The target was a UspA domain-containing protein: MYKKILVAFDGSEPSRNALDHAVSIANKWKSELRILSVVPRVMMPVFPDEGFGAAPITAAQDMSDYQEKMKNIYAKSLQEAEEDIKEAFPDLKVSTYLMEGRPSGIIVEEAEKENADLIVIGSRGLGGITGWILGSTSRRVVESCTKPILVVKNPQ

The starting minibinder had 74 residues: SREELAERLRRRIRRQGRDRFVFPAVSGGRPIYVYLRRDPEAEEPDEEEVERQVRRALEIFEALGDDVELEDDQ

Here is the predicted structure of the unmutated complex.
Amino acid sequence: MYKKILVAFDGSEPSRNALDHAVSIANKWKSELRILSVVPRVMMPVFPDEGFGAAPITAAQDMSDYQEKMKNIYAKSLQEAEEDIKEAFPDLKVSTYLMEGRPSGIIVEEAEKENADLIVIGSRGLGGITGWILGSTSRRVVESCTKPILVVKNPQ
Amino acid sequence: SREELAERLRRRIRRQGRDRFVFPAVSGGRPIYVYLRRDPEAEEPDEEEVERQVRRALEIFEALGDDVELEDDQ
């Protein structure tokens, strides 16, 4: 019996479908559901041949502001998902986690750290490819993690 | 049936590679994949490991509900 289920959520339709499946399983097994969102870290480009000897401070500030806005978007989406689940399934034990970094690495690390019994992920996150082929995050999780993994695809 | 599903899972596990098992299926009209990994600490592998992996897969499919269909082997 699966006692801890970790689901990766980024607000995209594939991850929402994955979340729906994770909720259904957790409700049937009376499992603890852990919802993990990972905000990807934005890297600032370097353009030495473009005359960026004095890179604009506003460009560096804009990237930091962008990262904070992304964090807030993910946090809001995660909170809304948690509220909806708790309203529909008030007896379900749900917790949420928002982290920053490389999504696949964070997902695998958290699954191992908390000894999750099942990982639920969508076939794609932001920027992935459709069909039965996995997006880069899902593929890396499948390749790296030793836990059972349920991948949920969009039916389109 | 559960018994038919278990036998199909058993055949897939015996056919697939030794490191990872993949079970394509449809749940509620939605394509899914169940990935299981061989226990790296298993020494006398075959029948006990097979039955353990069948049980793990069955638990997932049963939790997904009655409308789960394992895709046929290729």

At the site, the binder's second strand paired with the target strand running from Ile149 to Lys153. Its second helix lay against the target's Tyr2, Leu118 and the helix bearing His21, Ile25 and Trp29. All structures and binding effects here came from computation, not experiment.

Each step mutated the template, the best design so far. Mutated residues are always the binder's, and the partners they touch are the target's.

The first step combined Arg20Met, Ser27Phe, Tyr33Val and Leu64Trp. Arg20 had rested on Val142, Ser27 grazed His21, Tyr33 paired with Val151 and leaned on Lys153, and Leu64 nestled among His21, Ile25 and Leu150. The variant scored far below the template and had no reliable pose. Two new rings near His21 may have crowded the site.

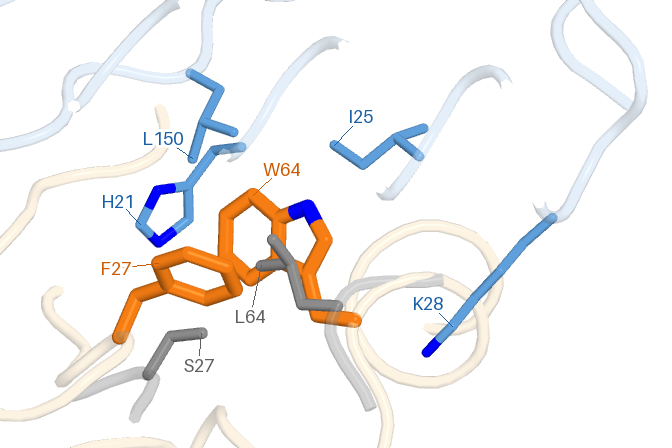
Leu64Trp and Ser27Phe, laid onto the template's pose near His21, Ile25 and Leu150, with old side chains gray, new ones orange and target residues blue. Each close-up shows one of several predicted models, with close polar atoms joined by dashes; the description keeps to bonds found in a majority of the models.

Next, Tyr33Phe removed a hydroxyl near Lys153, and Ile60Val shortened a helix residue touching Tyr2 and Leu118. The pair was predicted to weaken binding. Phe33 kept the strand pairing and reached Trp132, but Val60 only brushed its partners, suggesting looser packing under the helix.

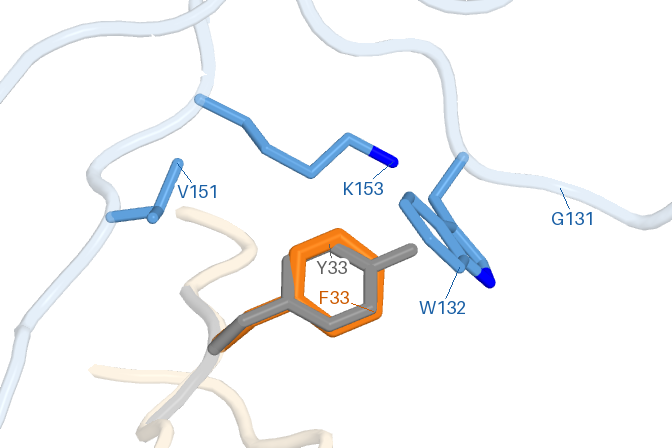
Tyr33Phe beside the target's Trp132, Val151 and Lys153.

Step three joined Ile60Val to Leu36Ala, Glu62Gln and Ala63Glu. Leu36 had covered Pro148, Glu62 skimmed the target's Lys28, and Ala63 sat against Ile25 and Trp29. This design underperformed badly in silico, with no dependable placement. Trimming hydrophobic side chains while pressing a charge against Ile25 could explain that.

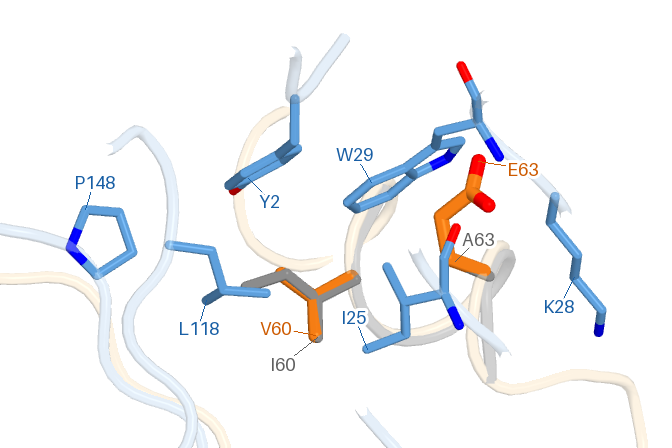
Ala63Glu and Ile60Val, laid onto the template's pose near Tyr2, Ile25, Trp29 and Leu118.

Gly29Phe and Pro31Trp followed. Gly29 lay just within reach of Pro155, while Pro31 touched Lys153 and hydrogen-bonded to it, backbone to backbone. The variant ranked worse. Neither ring found a new partner, and Ile60 lost Leu118, so the bulk may have shifted the binder to no benefit.

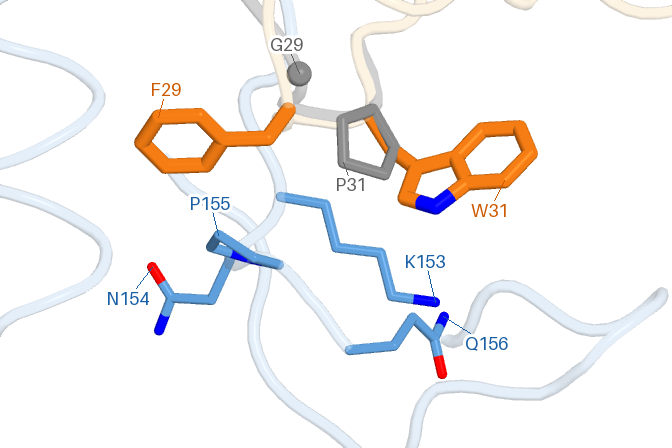
Pro31Trp and Gly29Phe near the target's Lys153 and Pro155.

Step five made Pro31Glu and Tyr33Phe, both beside Lys153, Leu36Met over Pro148, and Gly65Asp at the fringe of the target's Lys28. It was predicted to bind worse. Glu31 formed a salt bridge with Lys153 and Asp65 hydrogen-bonded to Ser24, but Met36 drew away from Pro148. Exposed polar contacts compete with water and perhaps could not repay the lost packing.

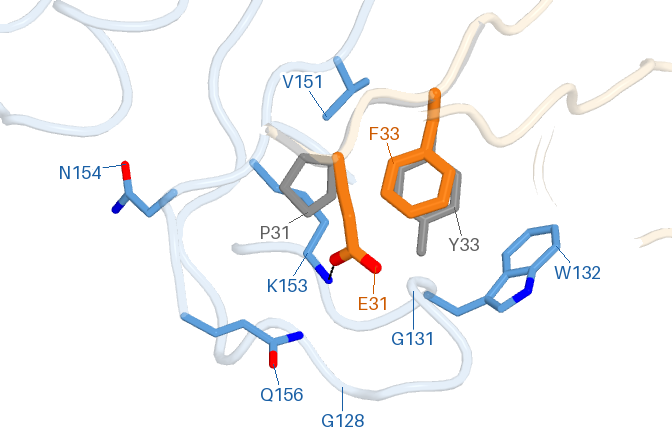
Tyr33Phe and Pro31Glu near the target's Val151 and Lys153.

Then came Arg20Glu, Ile60His, Leu64Ile and Gly65Tyr. The old residues had met Val142, the Tyr2–Leu118 patch, the patch around Ile25 and, faintly, the target's Lys28, respectively. The design ranked far worse and could not be placed with confidence. A polar histidine on hydrophobic ground was one of several suspects.

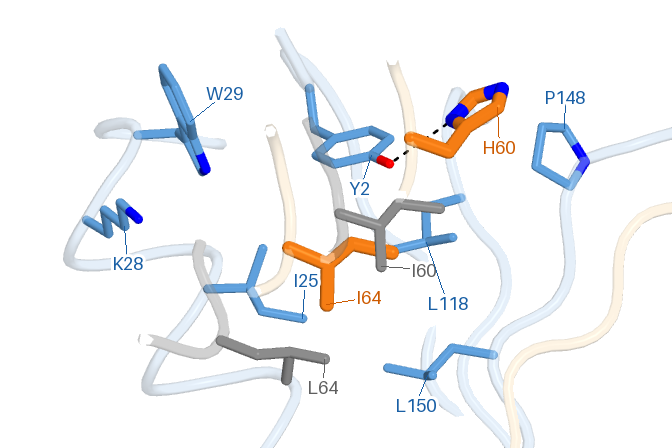
Ile60His and Leu64Ile near the target's Tyr2, Ile25, Leu118 and Leu150.

Step seven rewrote the pairing strand with Ile32Thr, Tyr33Gln, Leu36Lys and Arg37Tyr. Ile32 had covered Leu150 and Val152, Tyr33 Lys153, and Leu36 Pro148, while Arg37 hydrogen-bonded to the backbone of Val142 and Glu143. Predicted binding weakened sharply, and no trustworthy pose emerged. The strand had probably lost both hydrophobic cover and its arginine anchor.

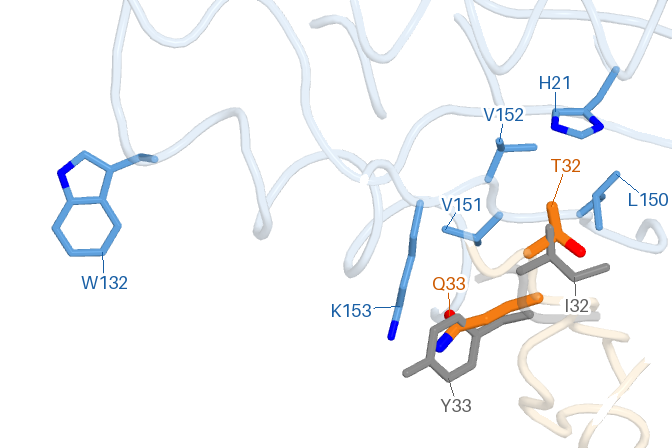
Tyr33Gln and Ile32Thr along the target's Leu150 to Lys153.

Arg20Tyr and Ala63Asp next changed the residues facing Val142 and the Ile25–Trp29 pair. The result fell far below the template's score, again without a credible pose. As with glutamate, an acid at 63 may have been costly to bury, although losing Arg20 could also have mattered.

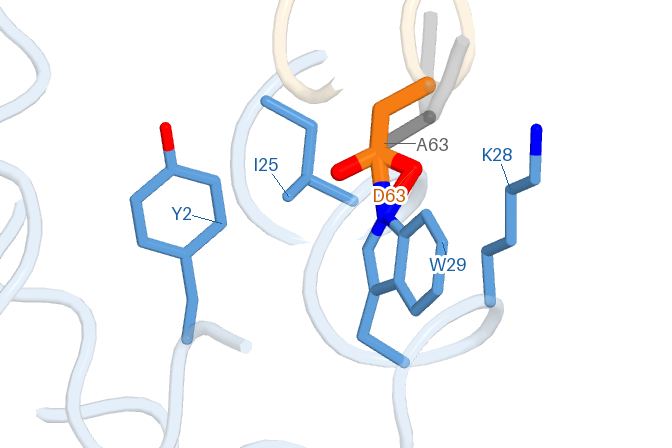
Ala63Asp near the target's Ile25, Lys28 and Trp29.

Step nine tested Ser27Ala alone, where serine had only grazed His21. It ranked about level with the template, which was kept. Alanine made no lasting contact, so the hydroxyl had apparently contributed little.

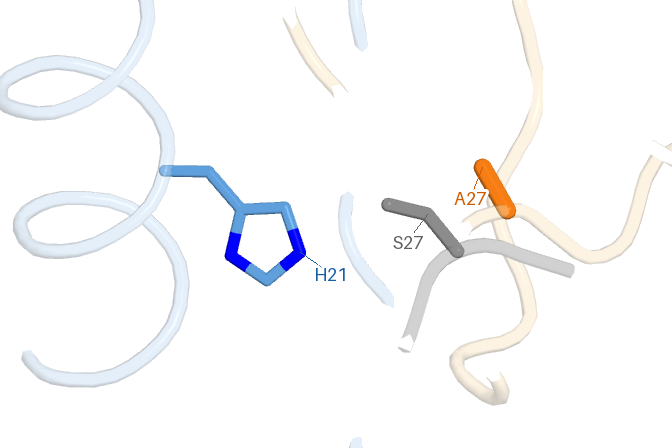
Ser27Ala beside the target's His21.

Glu59Gln and Leu64Gln then altered helix residues resting on Tyr2 and on His21, Ile25 and Leu150, respectively. Together they underperformed in silico. Gln59 added hydrogen bonds to Met1 and Trp29, and Gln64 bonded to His21 but gave up Ile25 and Leu150. That hydrophobic loss likely outweighed the polar gains.

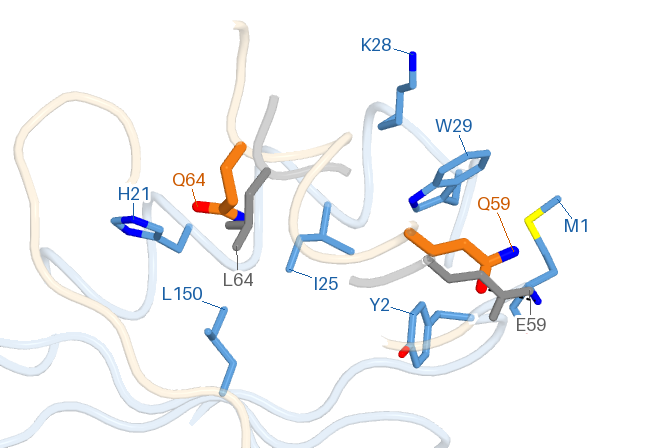
Leu64Gln and Glu59Gln among the target's Met1, Tyr2, His21, Ile25 and Trp29.

Step eleven paired Tyr33Phe, by Lys153, with Ile60Trp, over Tyr2 and Leu118. It was predicted to bind much worse. Phe33 behaved like tyrosine, and Trp60 extended to Trp29 and Pro148. However, the binder's Arg56 and Glu59 lost Tyr2 and its Ala63 lost Ile25, as though the large ring had wedged the helix out of position.

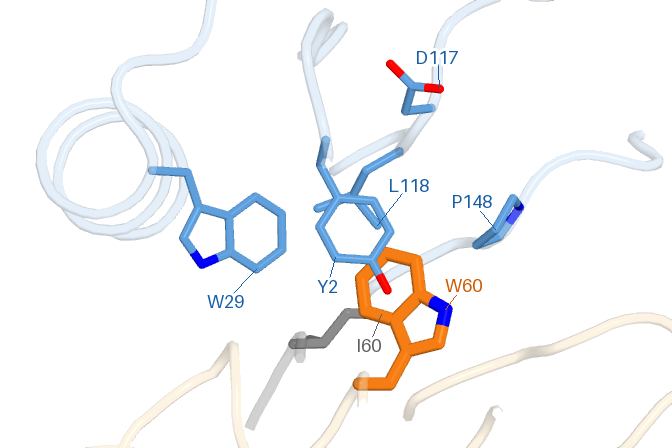
Ile60Trp among the target's Tyr2, Trp29, Leu118 and Pro148.

Ile60Val then appeared by itself, at that same Tyr2–Leu118 patch. It scored below the template. Valine kept Tyr2 but not Leu118, while the binder's Ala63 lost Ile25 and its Leu64 lost His21. A single methyl group seemed to help seat the whole helix.

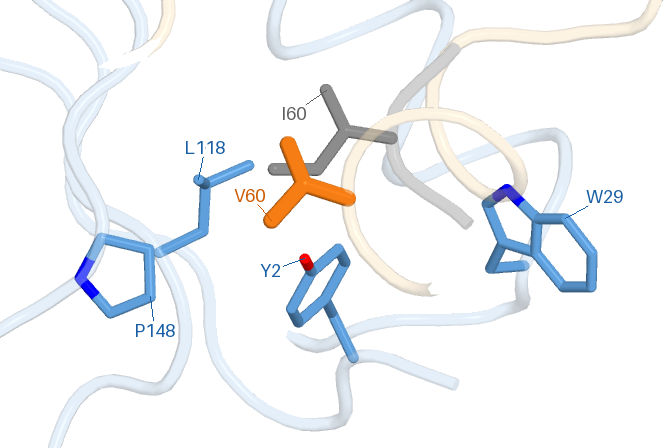
Ile60Val near the target's Tyr2 and Leu118.

Step thirteen, Gly28Lys, changed a loop residue with no steady target contact. It outperformed the template in silico and replaced it. The new lysine lay against His21, and the binder's Ser27 gained a hydrogen bond there, although Ile60 lost Leu118 and Leu64 lost Leu150. A long, positive side chain plausibly suited a surface that also carried the target's Asp20.

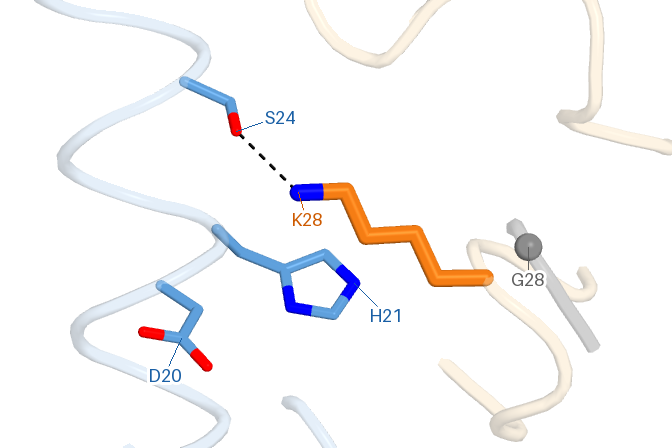
Gly28Lys near the target's Asp20, His21 and Ser24.

On this template came Leu36Ala, Arg56Leu, Glu62Ile and Leu64His. Leu36 had touched Pro148, and Leu64 His21 and Ile25, while the backbones of Arg56 and Glu62 bonded to the target's Tyr2 and Lys28. The variant ranked far worse, its pose uncertain. Giving up both leucines may have removed too much hydrophobic contact.

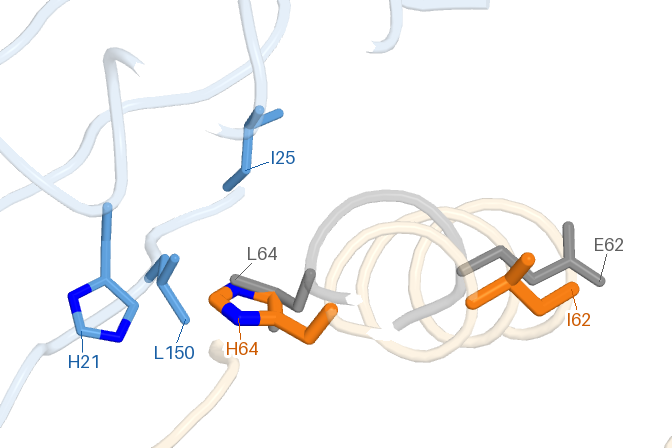
Leu64His and Glu62Ile, with the target's His21, Ile25 and Leu150.

Step fifteen brought Arg30His and Glu48Ala. Arg30 had hydrogen-bonded to Asn17 and touched Pro155, whereas Glu48 had no regular partner. The pair was predicted to strengthen binding and became the template. His30 fitted among Asn17, His21, Val152 and Pro155 and bonded to the Lys153 backbone. Ala48 stayed out of contact, so the compact ring was the likelier cause, though it was not tested alone.

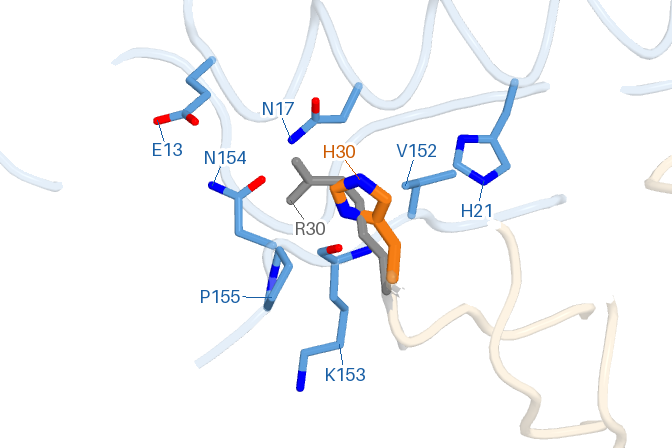
Arg30His among the target's Asn17, His21, Val152, Lys153 and Pro155.

Ser27Ala, Tyr33Asn, Tyr35Phe and Ala63Gly arrived together. Ser27 had been bonded to His21, the tyrosines paired with Val151 and Ile149, and Ala63 touched Ile25 and Trp29. This design scored above the template and was carried forward. Both strand positions kept their backbone bonds, Phe35 still covered Val142 and Val151, and Ala27 and Gly63 bonded through their backbones to His21 and Ser24. The binder's Lys28 reached Asp20, and its Glu59 bonded to Met1 and Trp29. Smaller side chains perhaps allowed closer seating, but no single mutation could be credited.

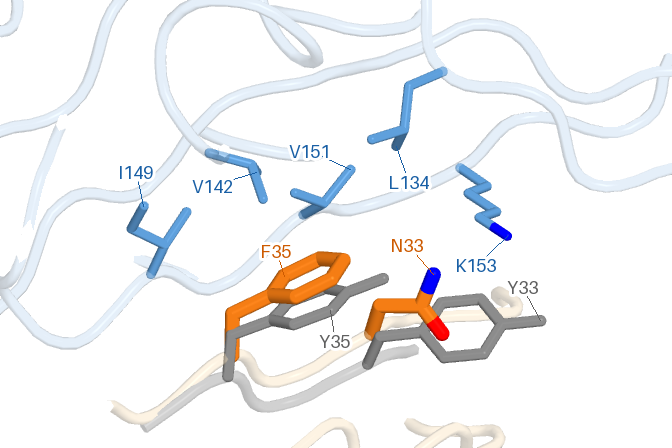
Tyr35Phe and Tyr33Asn along the target's Val142, Ile149, Val151 and Lys153.

Step seventeen made Ala27Leu, Glu59Met, Glu62Arg and Leu64Met. Ala27 had bonded to His21, Glu59 engaged Met1, Tyr2 and Trp29, Glu62 skimmed the target's Lys28 and Trp29, and Leu64 met His21, Ile25 and Leu150. The variant underperformed heavily in silico. Leu27 touched His21, but Met59 kept only Tyr2, Arg62 had no stable partner, and Met64 lost His21. The binder's Lys28 also left Asp20 and His21, suggesting a slide away from that helix.

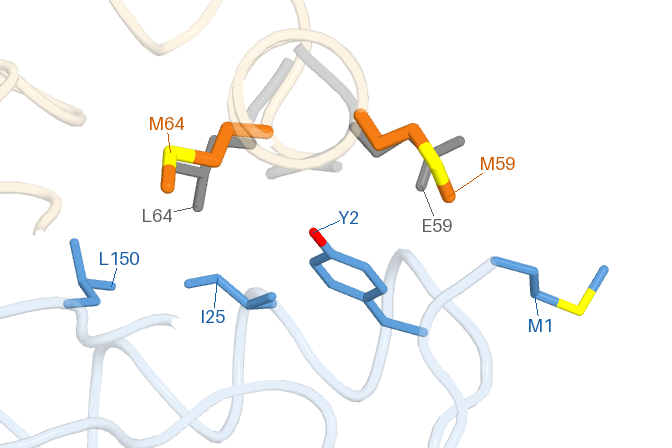
Leu64Met and Glu59Met near Met1, Tyr2, Ile25 and Leu150, with the old binder laid onto the new pose.

Arg37Ala, Ile60Thr, Leu64Val and Glu71Leu came next. Arg37 had bonded to the Glu143 backbone, Ile60 and Leu64 reached Leu118 and Leu150 among others, and Glu71 was free. Binding was predicted to be far weaker. Thr60 bonded to Tyr2 and Leu71 found Ile129, but the Glu143 bond and the contacts with both target leucines vanished. The shorter side chains apparently could not span those gaps.

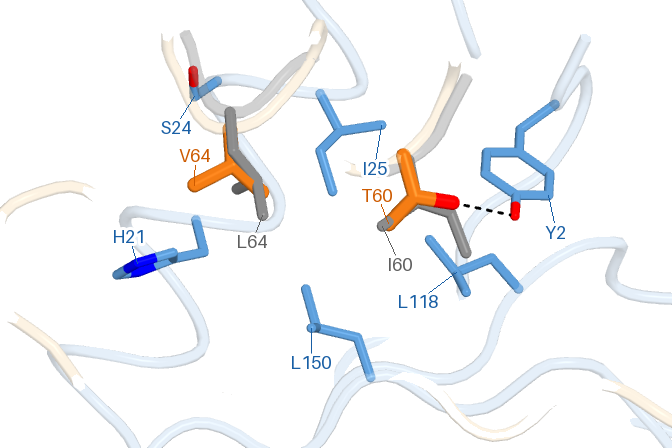
Leu64Val and Ile60Thr near the target's Tyr2, Ile25, Leu118 and Leu150.

Step nineteen combined Asn33Tyr, at the backbone pairing with Val151, and Glu69Val, which had no consistent contact. It scored about the same, and the template stayed. Tyr33 regained Lys153 while Val69 remained unengaged, suggesting that position 33 mattered mainly for its backbone.

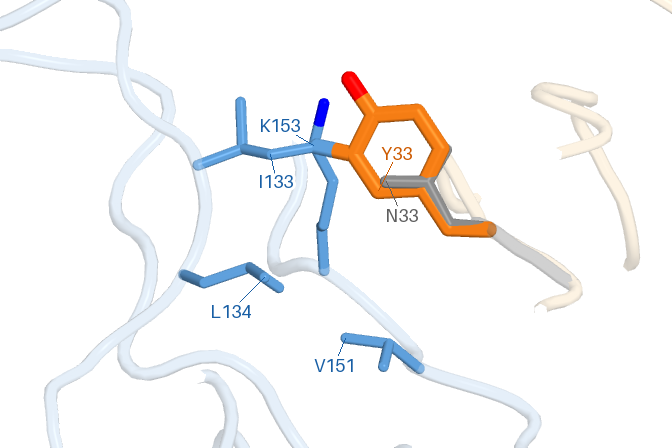
Asn33Tyr beside the target's Val151 and Lys153.

The best design was therefore the one from step sixteen, carrying Ser27Ala, Gly28Lys, Arg30His, Tyr33Asn, Tyr35Phe, Glu48Ala and Ala63Gly. It ranked far better than the start, with a confidently predicted interface in which the binder's Lys28 formed a salt bridge with the target's Asp20.

Its sequence was: SREELAERLRRRIRRQGRDRFVFPAVAKGHPINVFLRRDPEAEEPDEAEVERQVRRALEIFEGLGDDVELEDDQ

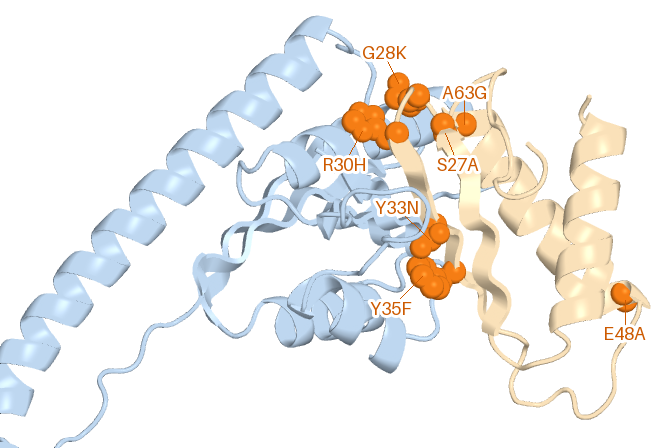
The whole final complex, with the target pale blue, the binder pale orange and side chains that differ from the start as orange spheres.

For this target, the predictions favored a binder strand paired through positions 31, 33 and 35 with Lys153, Val151 and Ile149. Hydrophobic Ile32, Phe35 and Leu36 covered the neighboring surface, Arg37 held the Glu143 backbone, and position 33 accepted asparagine or tyrosine. Near the target's Asp20 and His21, they favored lysine at 28, a gain shown in isolation, and probably histidine at 30. On the helix, they favored isoleucine at 60 against Tyr2 and Leu118, leucine at 64 against Ile25 and Leu150, a tiny residue at 63, and Glu59 beside Met1 and Trp29.

They disfavored shortening Ile60 and, on the evidence of combined mutations only, putting bulky or polar residues at 60 or 64, placing an acid at 63, or replacing Arg20, Leu36 or Arg37. Designs that traded snug hydrophobic packing for extra hydrogen bonds were generally predicted to bind worse.